The starting design was a 125-residue nanobody modelled against replication protein RepA from a Candidatus Lokiarchaeota archaeon.

Target sequence: MEENRDNQKISAKRVMIKDLKKMEIGSQVQITGFVKGNIEEEKILLDDRTGEITIDIKKLKFPFKTDDLINVFAKVKPTMEGEKKLEAIFFQDMSNLNFDHFQKLYDVKKELTK

Starting nanobody: QVQLVETGGGLVQAGGSLRLSCAASGRTSSIVAMAWFRQAPGTEREFVALISRSGNTNYADSVKGRFVISRDNDKNMAYLQMNSLKSEDTAIYYCGADPILVPPEDNRPEDYDYWGQGTQVTVSS

In silico complex, binder last:
Amino acid sequence: MEENRDNQKISAKRVMIKDLKKMEIGSQVQITGFVKGNIEEEKILLDDRTGEITIDIKKLKFPFKTDDLINVFAKVKPTMEGEKKLEAIFFQDMSNLNFDHFQKLYDVKKELTK
Amino acid sequence: QVQLVETGGGLVQAGGSLRLSCAASGRTSSIVAMAWFRQAPGTEREFVALISRSGNTNYADSVKGRFVISRDNDKNMAYLQMNSLKSEDTAIYYCGADPILVPPEDNRPEDYDYWGQGTQVTVSS
Repeated sequence: MEENRDNQKISAKRVMIKDLKKMEIGSQVQITGFVKGNIEEEKILLDDRTGEITIDIKKLKFPFKTDDLINVFAKVKPTMEGEKKLEAIFFQDMSNLNFDHFQKLYDVKKELTK
Repeated sequence: QVQLVETGGGLVQAGGSLRLSCAASGRTSSIVAMAWFRQAPGTEREFVALISRSGNTNYADSVKGRFVISRDNDKNMAYLQMNSLKSEDTAIYYCGADPILVPPEDNRPEDYDYWGQGTQVTVSS
């Protein structure tokens, strides 16, 4: 069976946790932050210095440890009760990122796109 | 659905101590922030203290040094130890919970998705 191989990039809005409540169900987001724990091997706790949030990793391999800096691509999904949750798609190792510089650039870009 | 139940309120003399508990039940694995707010008659609901799932805490200036928030993630409990109580601490104390920790400057009641029914604390002179 042949697959159609498109070059389409995954489009995911880069956000910090402080801005997540504004994101709509069905959106794809990317969040860069520090791993703060694993909950029942089904969720991770992520802290990006602007907030904390849990992200559902389902059965994805998660080869990172507490305090690793990662970027998480996730989809905003509804719960059965109509609440919002983040469901991970994949992860990137960001251990070489200067997080302070990244956060400053995020805030500048947010102001320019008003 | 998350339900929150506060216990431990009551009447206490000024200078005394009281410990409040907040039990969370239901779908609690997504809860990150647990917080205490209070409301006296004729006032707005006011932030008292918060604790994140990772153990980060913040306090209103009016209670700093007198109140201690703690949490047990395995039991889905948050606690507020209130020491050196003053008559100004008289209020209904509410437990709030949210899936996102919000920065201290933005800790408003509308930032919390879940609330308990409250427990009365009365400090007599």

Its CDR2 loop hydrogen-bonded to target E52, CDR1 rested against target K43, E52 and I53, and CDR3 stretched across target K21, T50 and E83. Residues are numbered sequentially along each chain, without an antibody scheme, and belong to the binder unless labelled as the target's. All structures and changes in binding here were computed, and none was measured. Each round edited the parent, meaning the best design up to that point.

## Round 1: positions 30, 52 and 99

S30->P, S52->D and P99->Q were together predicted to be severely damaging. In CDR2, S52 had hydrogen-bonded to target E52, which an aspartate would probably repel, while S30 and P99 had only grazed the target. The variant could not be placed reliably and was dropped.

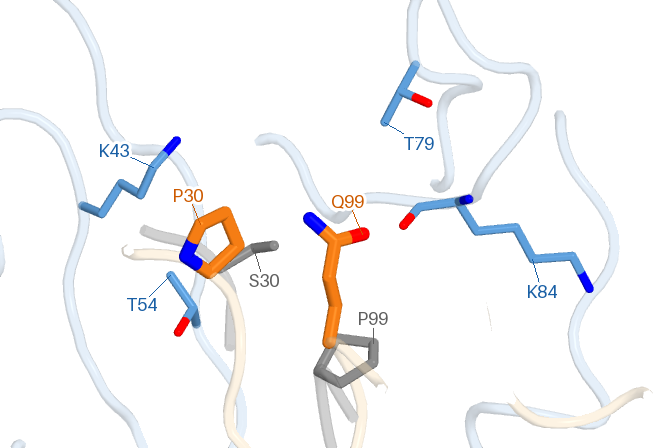
P99->Q and S30->P near target K43, T54, T79 and K84, with old side chains gray, new ones orange and target residues blue. In every panel, a dashed line is a polar contact in that particular model; only those that persist from model to model count as bonds in the text.

## Round 2: positions 27 and 103

With R27->H and P103->S, predicted binding was stronger, and this became the parent. In CDR3, packing against target T50 gave way to a backbone hydrogen bond with it, plausibly helped by removing proline's rigid ring. Position 27 stayed peripheral, and S54 gained a backbone hydrogen bond to target E52.

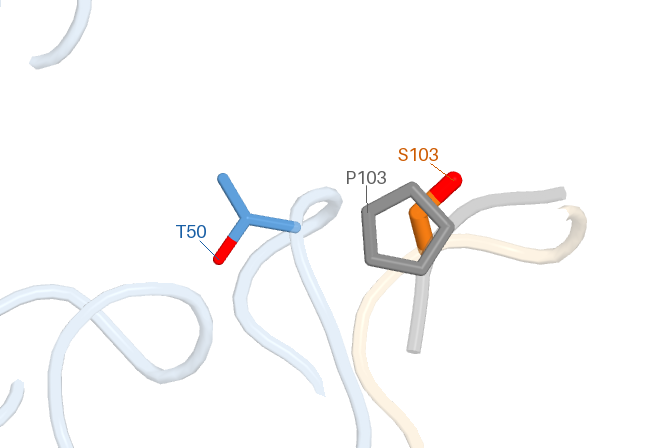
P103->S beside target T50.

## Round 3: positions 52 and 53

S52->G with R53->N sharply decreased predicted affinity, leaving no dependable model of the complex. Glycine lacks the hydroxyl that had bonded to target E52, and asparagine may be too short to lie across target I39 and L45 as arginine had.

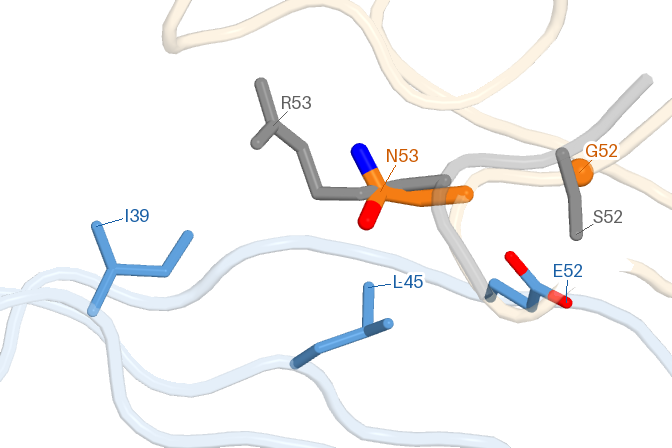
R53->N and S52->G with target I39, L45 and E52.

## Round 4: positions 29 and 52

S29->A and S52->N were predicted to weaken binding greatly, and the binder's placement became uncertain. S29 in CDR1 had leaned on target K43. Asparagine can donate hydrogen bonds, but perhaps not with the geometry serine had offered target E52.

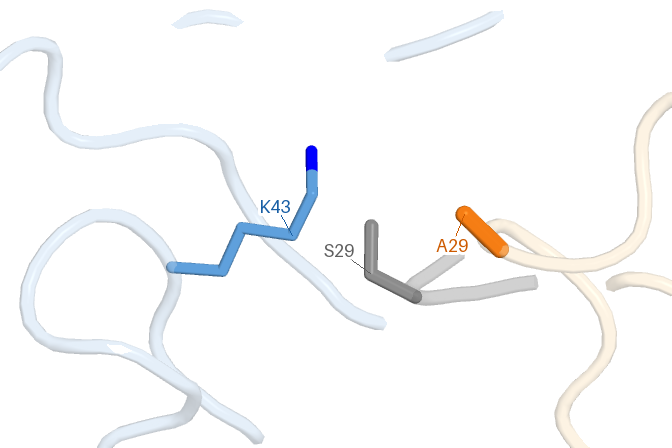
S29->A beside target K43.

## Round 5: positions 52 and 53

Predicted binding was much weaker after S52->R and R53->Q, with no credible pose. Arginine complements target E52 in charge but may be too bulky for serine's place, and glutamine offers target I39 and L45 less surface than R53 did.

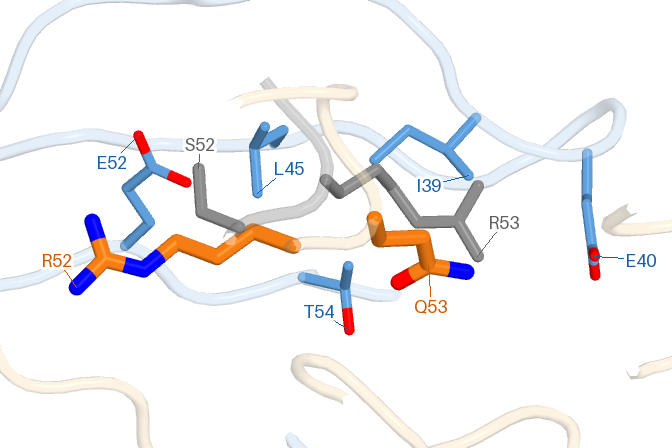
R53->Q and S52->R near target I39, L45 and E52.

## Round 6: positions 54 and 100

S54->G with I100->D was predicted to be highly damaging. The edits removed a CDR2 hydroxyl bonded to target E52 and put a charge where CDR3 had packed against target K21 and I53. Burying that charge would probably be costly, though the modelled complex was too uncertain to show it.

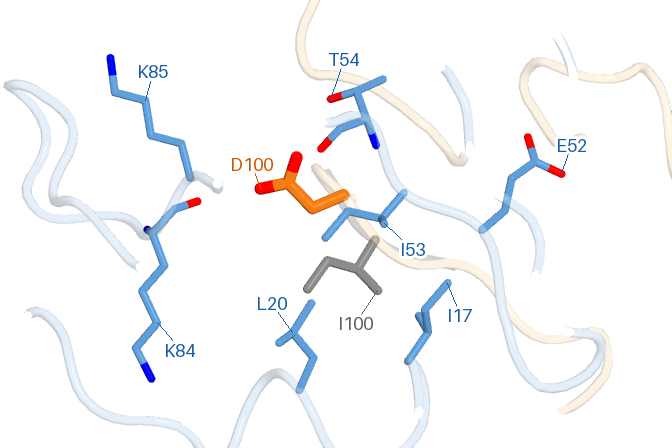
I100->D laid onto the parent's pose, near target I17, L20 and I53.

## Round 7: positions 102 and 113

Predicted affinity decreased with V102->P and D113->A. Position 102 lost its packing against target K18, and the neighbouring S103 lost its bond to target T50, suggesting that proline distorted CDR3. Alanine removed a like charge near target E83, but also most of the contact there.

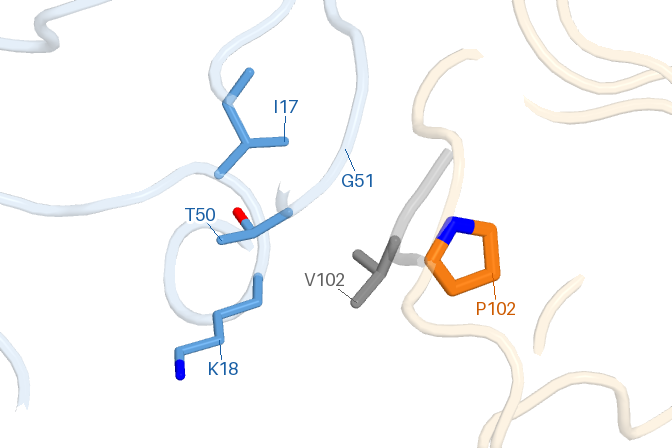
V102->P with target I17, K18, T50 and G51.

## Round 8: positions 56, 101 and 102

N56->Q, L101->E and V102->I made predicted binding far weaker, and no trustworthy pose emerged. L101 had lain against target E52, backbone bonded to backbone, so glutamate probably set acid against acid. The other edits were chemically milder, but their effects could not be separated.

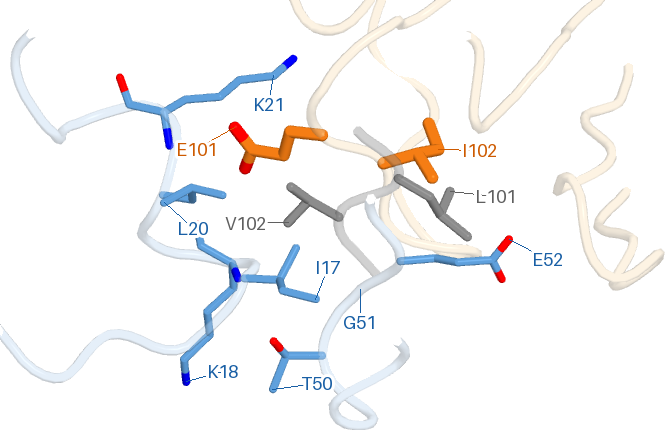
L101->E and V102->I laid onto the parent's pose, near target K18, K21 and E52.

## Round 9: positions 29, 113 and 114

S29->T, D113->Y and Y114->W were predicted to be advantageous, and all were carried forward. T29 reached target I39 and E40 as well as K43. Y113 removed a negative charge beside target E83 and bonded to the backbone of target E81, while W114 hydrogen-bonded to both glutamates. Wider packing and reduced repulsion may each have contributed.

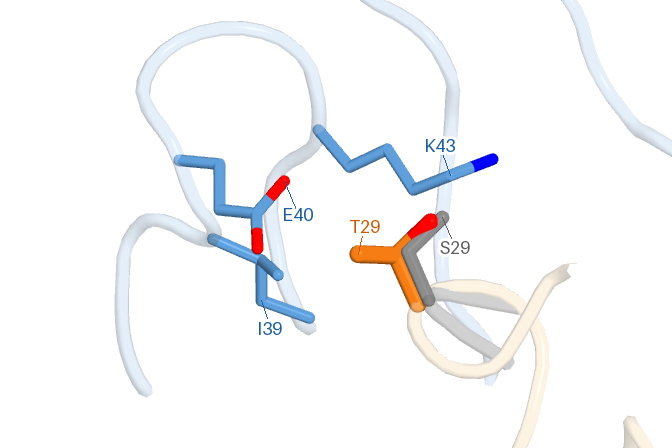
S29->T with target I39, E40 and K43.

## Round 10: positions 53 and 101

R53->I and L101->I decreased predicted affinity steeply. The shorter I53 still touched target L45 but no longer target I39. I101 kept the backbone bond to target E52, and V32 gained packing on target T54, so the contacts hardly explained so large a loss.

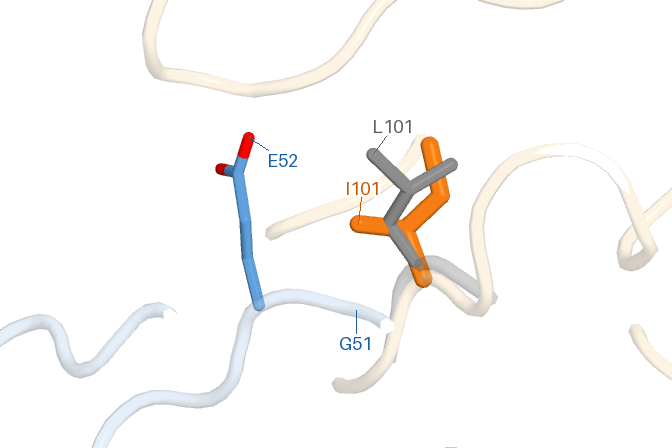
L101->I beside target G51 and E52.

## Round 11: positions 54 and 98

The pair S54->R and D98->N was predicted to weaken binding severely and gave no reliable complex. Arginine may have crowded the spot where serine bonded to target E52, and neutral asparagine could not keep the salt bridge from D98 in CDR3 to target K21.

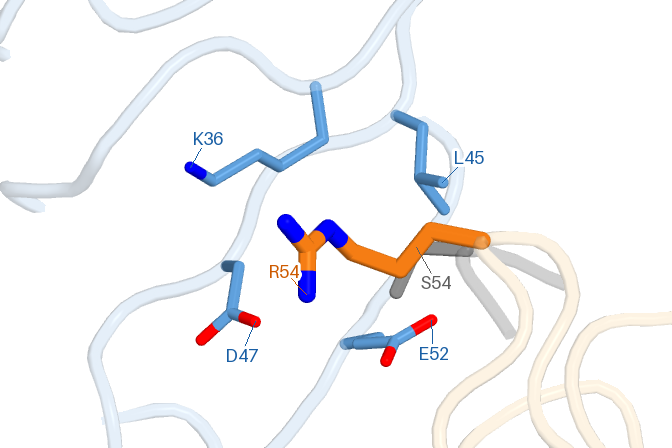
S54->R near target K36, L45, D47 and E52.

## Round 12: positions 103, 113 and 114

S103->P, Y113->D and W114->Y restored starting residues, and predicted binding was much weaker. These positions lost their hydrogen bonds to target T50 and E81, and a negative charge returned beside target E83. This supported the combined value of the reversed edits.

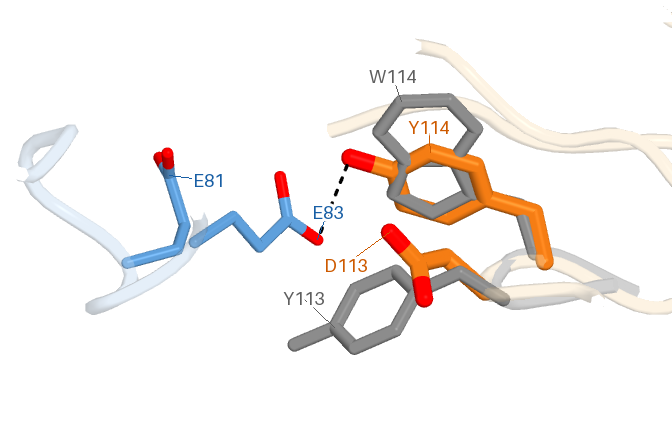
W114->Y and Y113->D with target E81 and E83.

## Round 13: positions 32, 98 and 114

V32->I, D98->E and W114->F were predicted to be very damaging, leaving the pose unresolved. Added bulk may have disturbed the fit of V32 against target E52 and I53, or of D98 with target K21. Phenylalanine also lacks tryptophan's hydrogen-bond donor for target E81 and E83.

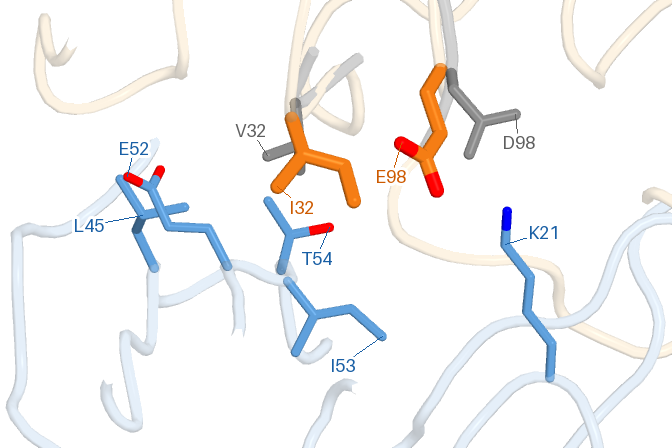
V32->I and D98->E laid onto the parent's pose, near target K21, E52 and I53.

## Round 14: positions 29, 53 and 114

After T29->E, R53->S and W114->Y, predicted affinity decreased greatly and the binder had no convincing placement. E29 might be repelled by target E40 despite the nearby target K43, and serine probably could not span target I39 and L45.

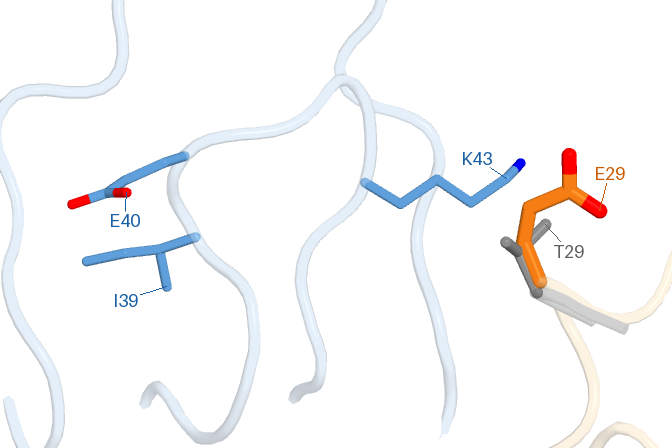
T29->E near target I39, E40 and K43.

## Round 15: positions 54 and 100

S54->G and I100->N were predicted to weaken binding. G54 kept only its backbone bond to target E52, and N100 packed against target I53 but not K21. Elsewhere, N56 gained a bond to target D47 and Q1 lost target E81. The loss was milder than in round 6, suggesting that position 100 accepted an amide better than an acid, although the parents differed.

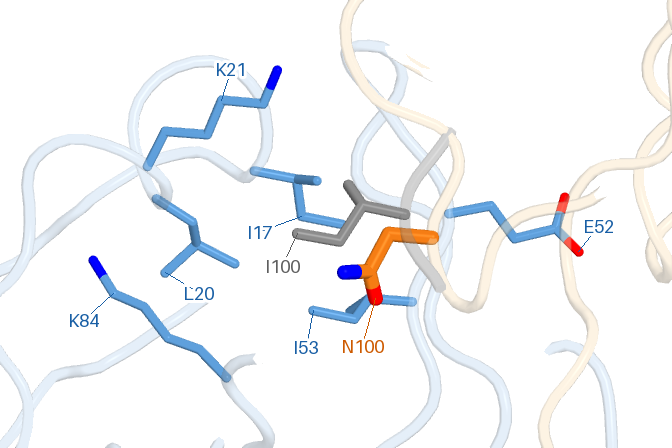
I100->N among target I17, L20, K21 and I53.

## Round 16: positions 100 and 111

Predicted binding was far weaker with I100->E and D111->G, and the arrangement of the complex was uncertain. D111 had only brushed target K21 in this parent, so a charge replacing the hydrophobic I100 seemed the likelier cause.

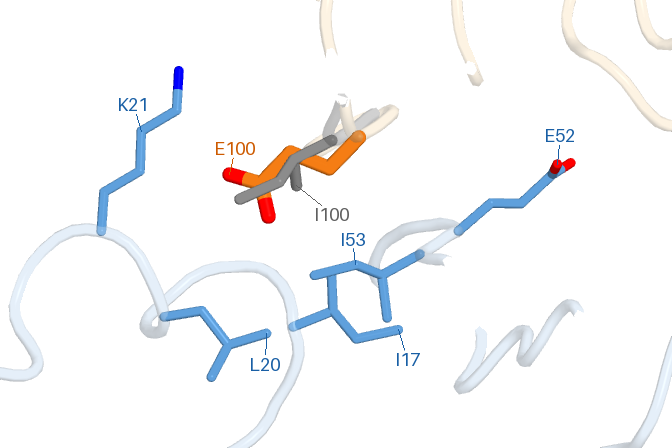
I100->E among target I17, L20, K21 and I53.

## Round 17: positions 29, 32 and 54

T29->S, V32->P and S54->G were predicted to be strongly damaging, yielding no dependable pose. They removed a methyl group near target I39 and E40 and a hydroxyl bonded to target E52, while proline may have reshaped CDR1.

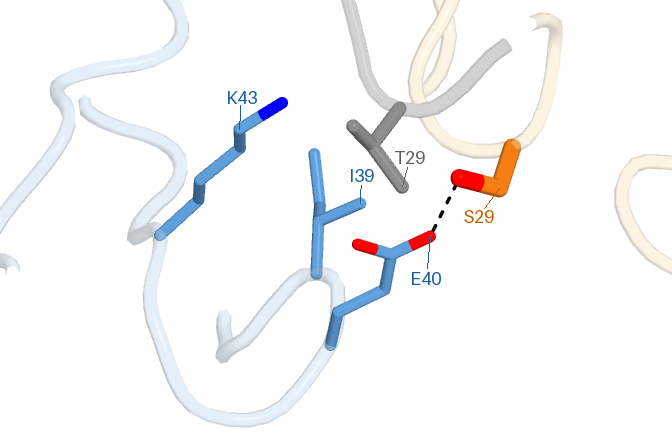
T29->S with target I39, E40 and K43.

## Round 18: positions 102 and 103

With V102->Y and S103->I, predicted affinity increased greatly, and both edits were kept. The pose shifted: Y102 left target K18 to pack against target G51 and E52, pairing backbones with the latter. I103 gave up the bond to target T50 and lay against target K18 and K21, whose long carbon chains can suit a hydrophobic neighbour. V32 added packing on target L45 and T54, T29 traded target I39 for a hydrogen bond to target E40, and Q1 left target E81. The gain probably reflected this broader refitting.

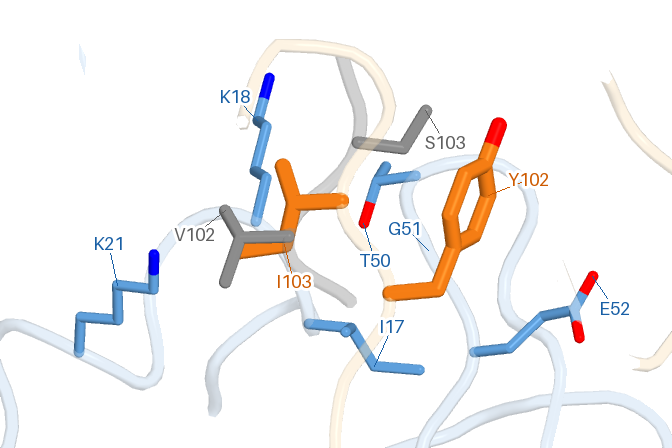
V102->Y and S103->I near target K18, K21, G51 and E52, with the old binder laid onto the new pose.

## What the predictions favored

The best design came from round 18 and carried R27->H, S29->T, V102->Y, P103->I, D113->Y and Y114->W. Its interface was modelled with confidence, and its predicted binding was far stronger than at the start.

Final nanobody: QVQLVETGGGLVQAGGSLRLSCAASGHTTSIVAMAWFRQAPGTEREFVALISRSGNTNYADSVKGRFVISRDNDKNMAYLQMNSLKSEDTAIYYCGADPILYIPEDNRPEDYYWWGQGTQVTVSS

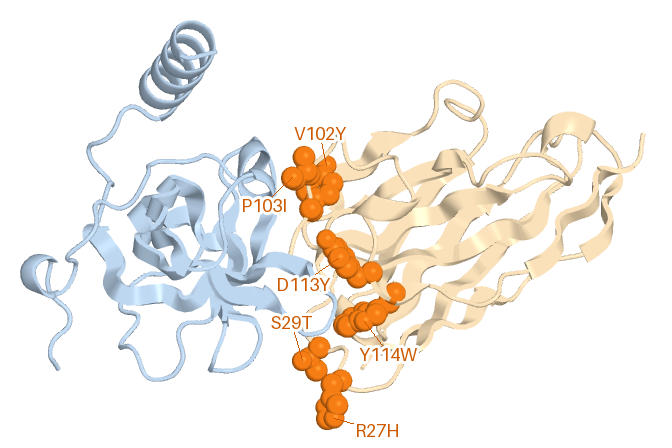
The final complex, with the target pale blue, the binder pale orange and side chains that differ from the start as orange spheres.

Because edits always came in groups, preferences at single positions are inferences. The predictions favored small hydroxyl side chains at 52 and 54 around target E52, supported by N56, with the long R53 across target I39 and L45. In CDR1 they favored threonine at 29 beside target E40 and a compact valine at 32.

In CDR3 they favored hydrophobic or aromatic residues from 100 to 103, covering target K18, K21 and I53 and pairing backbones with target E52 and T54. Acids suited target K21, which ended up salt-bridged to D106 and D111 instead of D98. Near target E81 and E83, uncharged aromatics able to donate hydrogen bonds were preferred at 113 and 114.

The predictions disfavored variants that replaced S52, S54 or D98, shortened R53, put acids at 29, 100, 101 or 113, or placed proline at 30, 32, 102 or 103.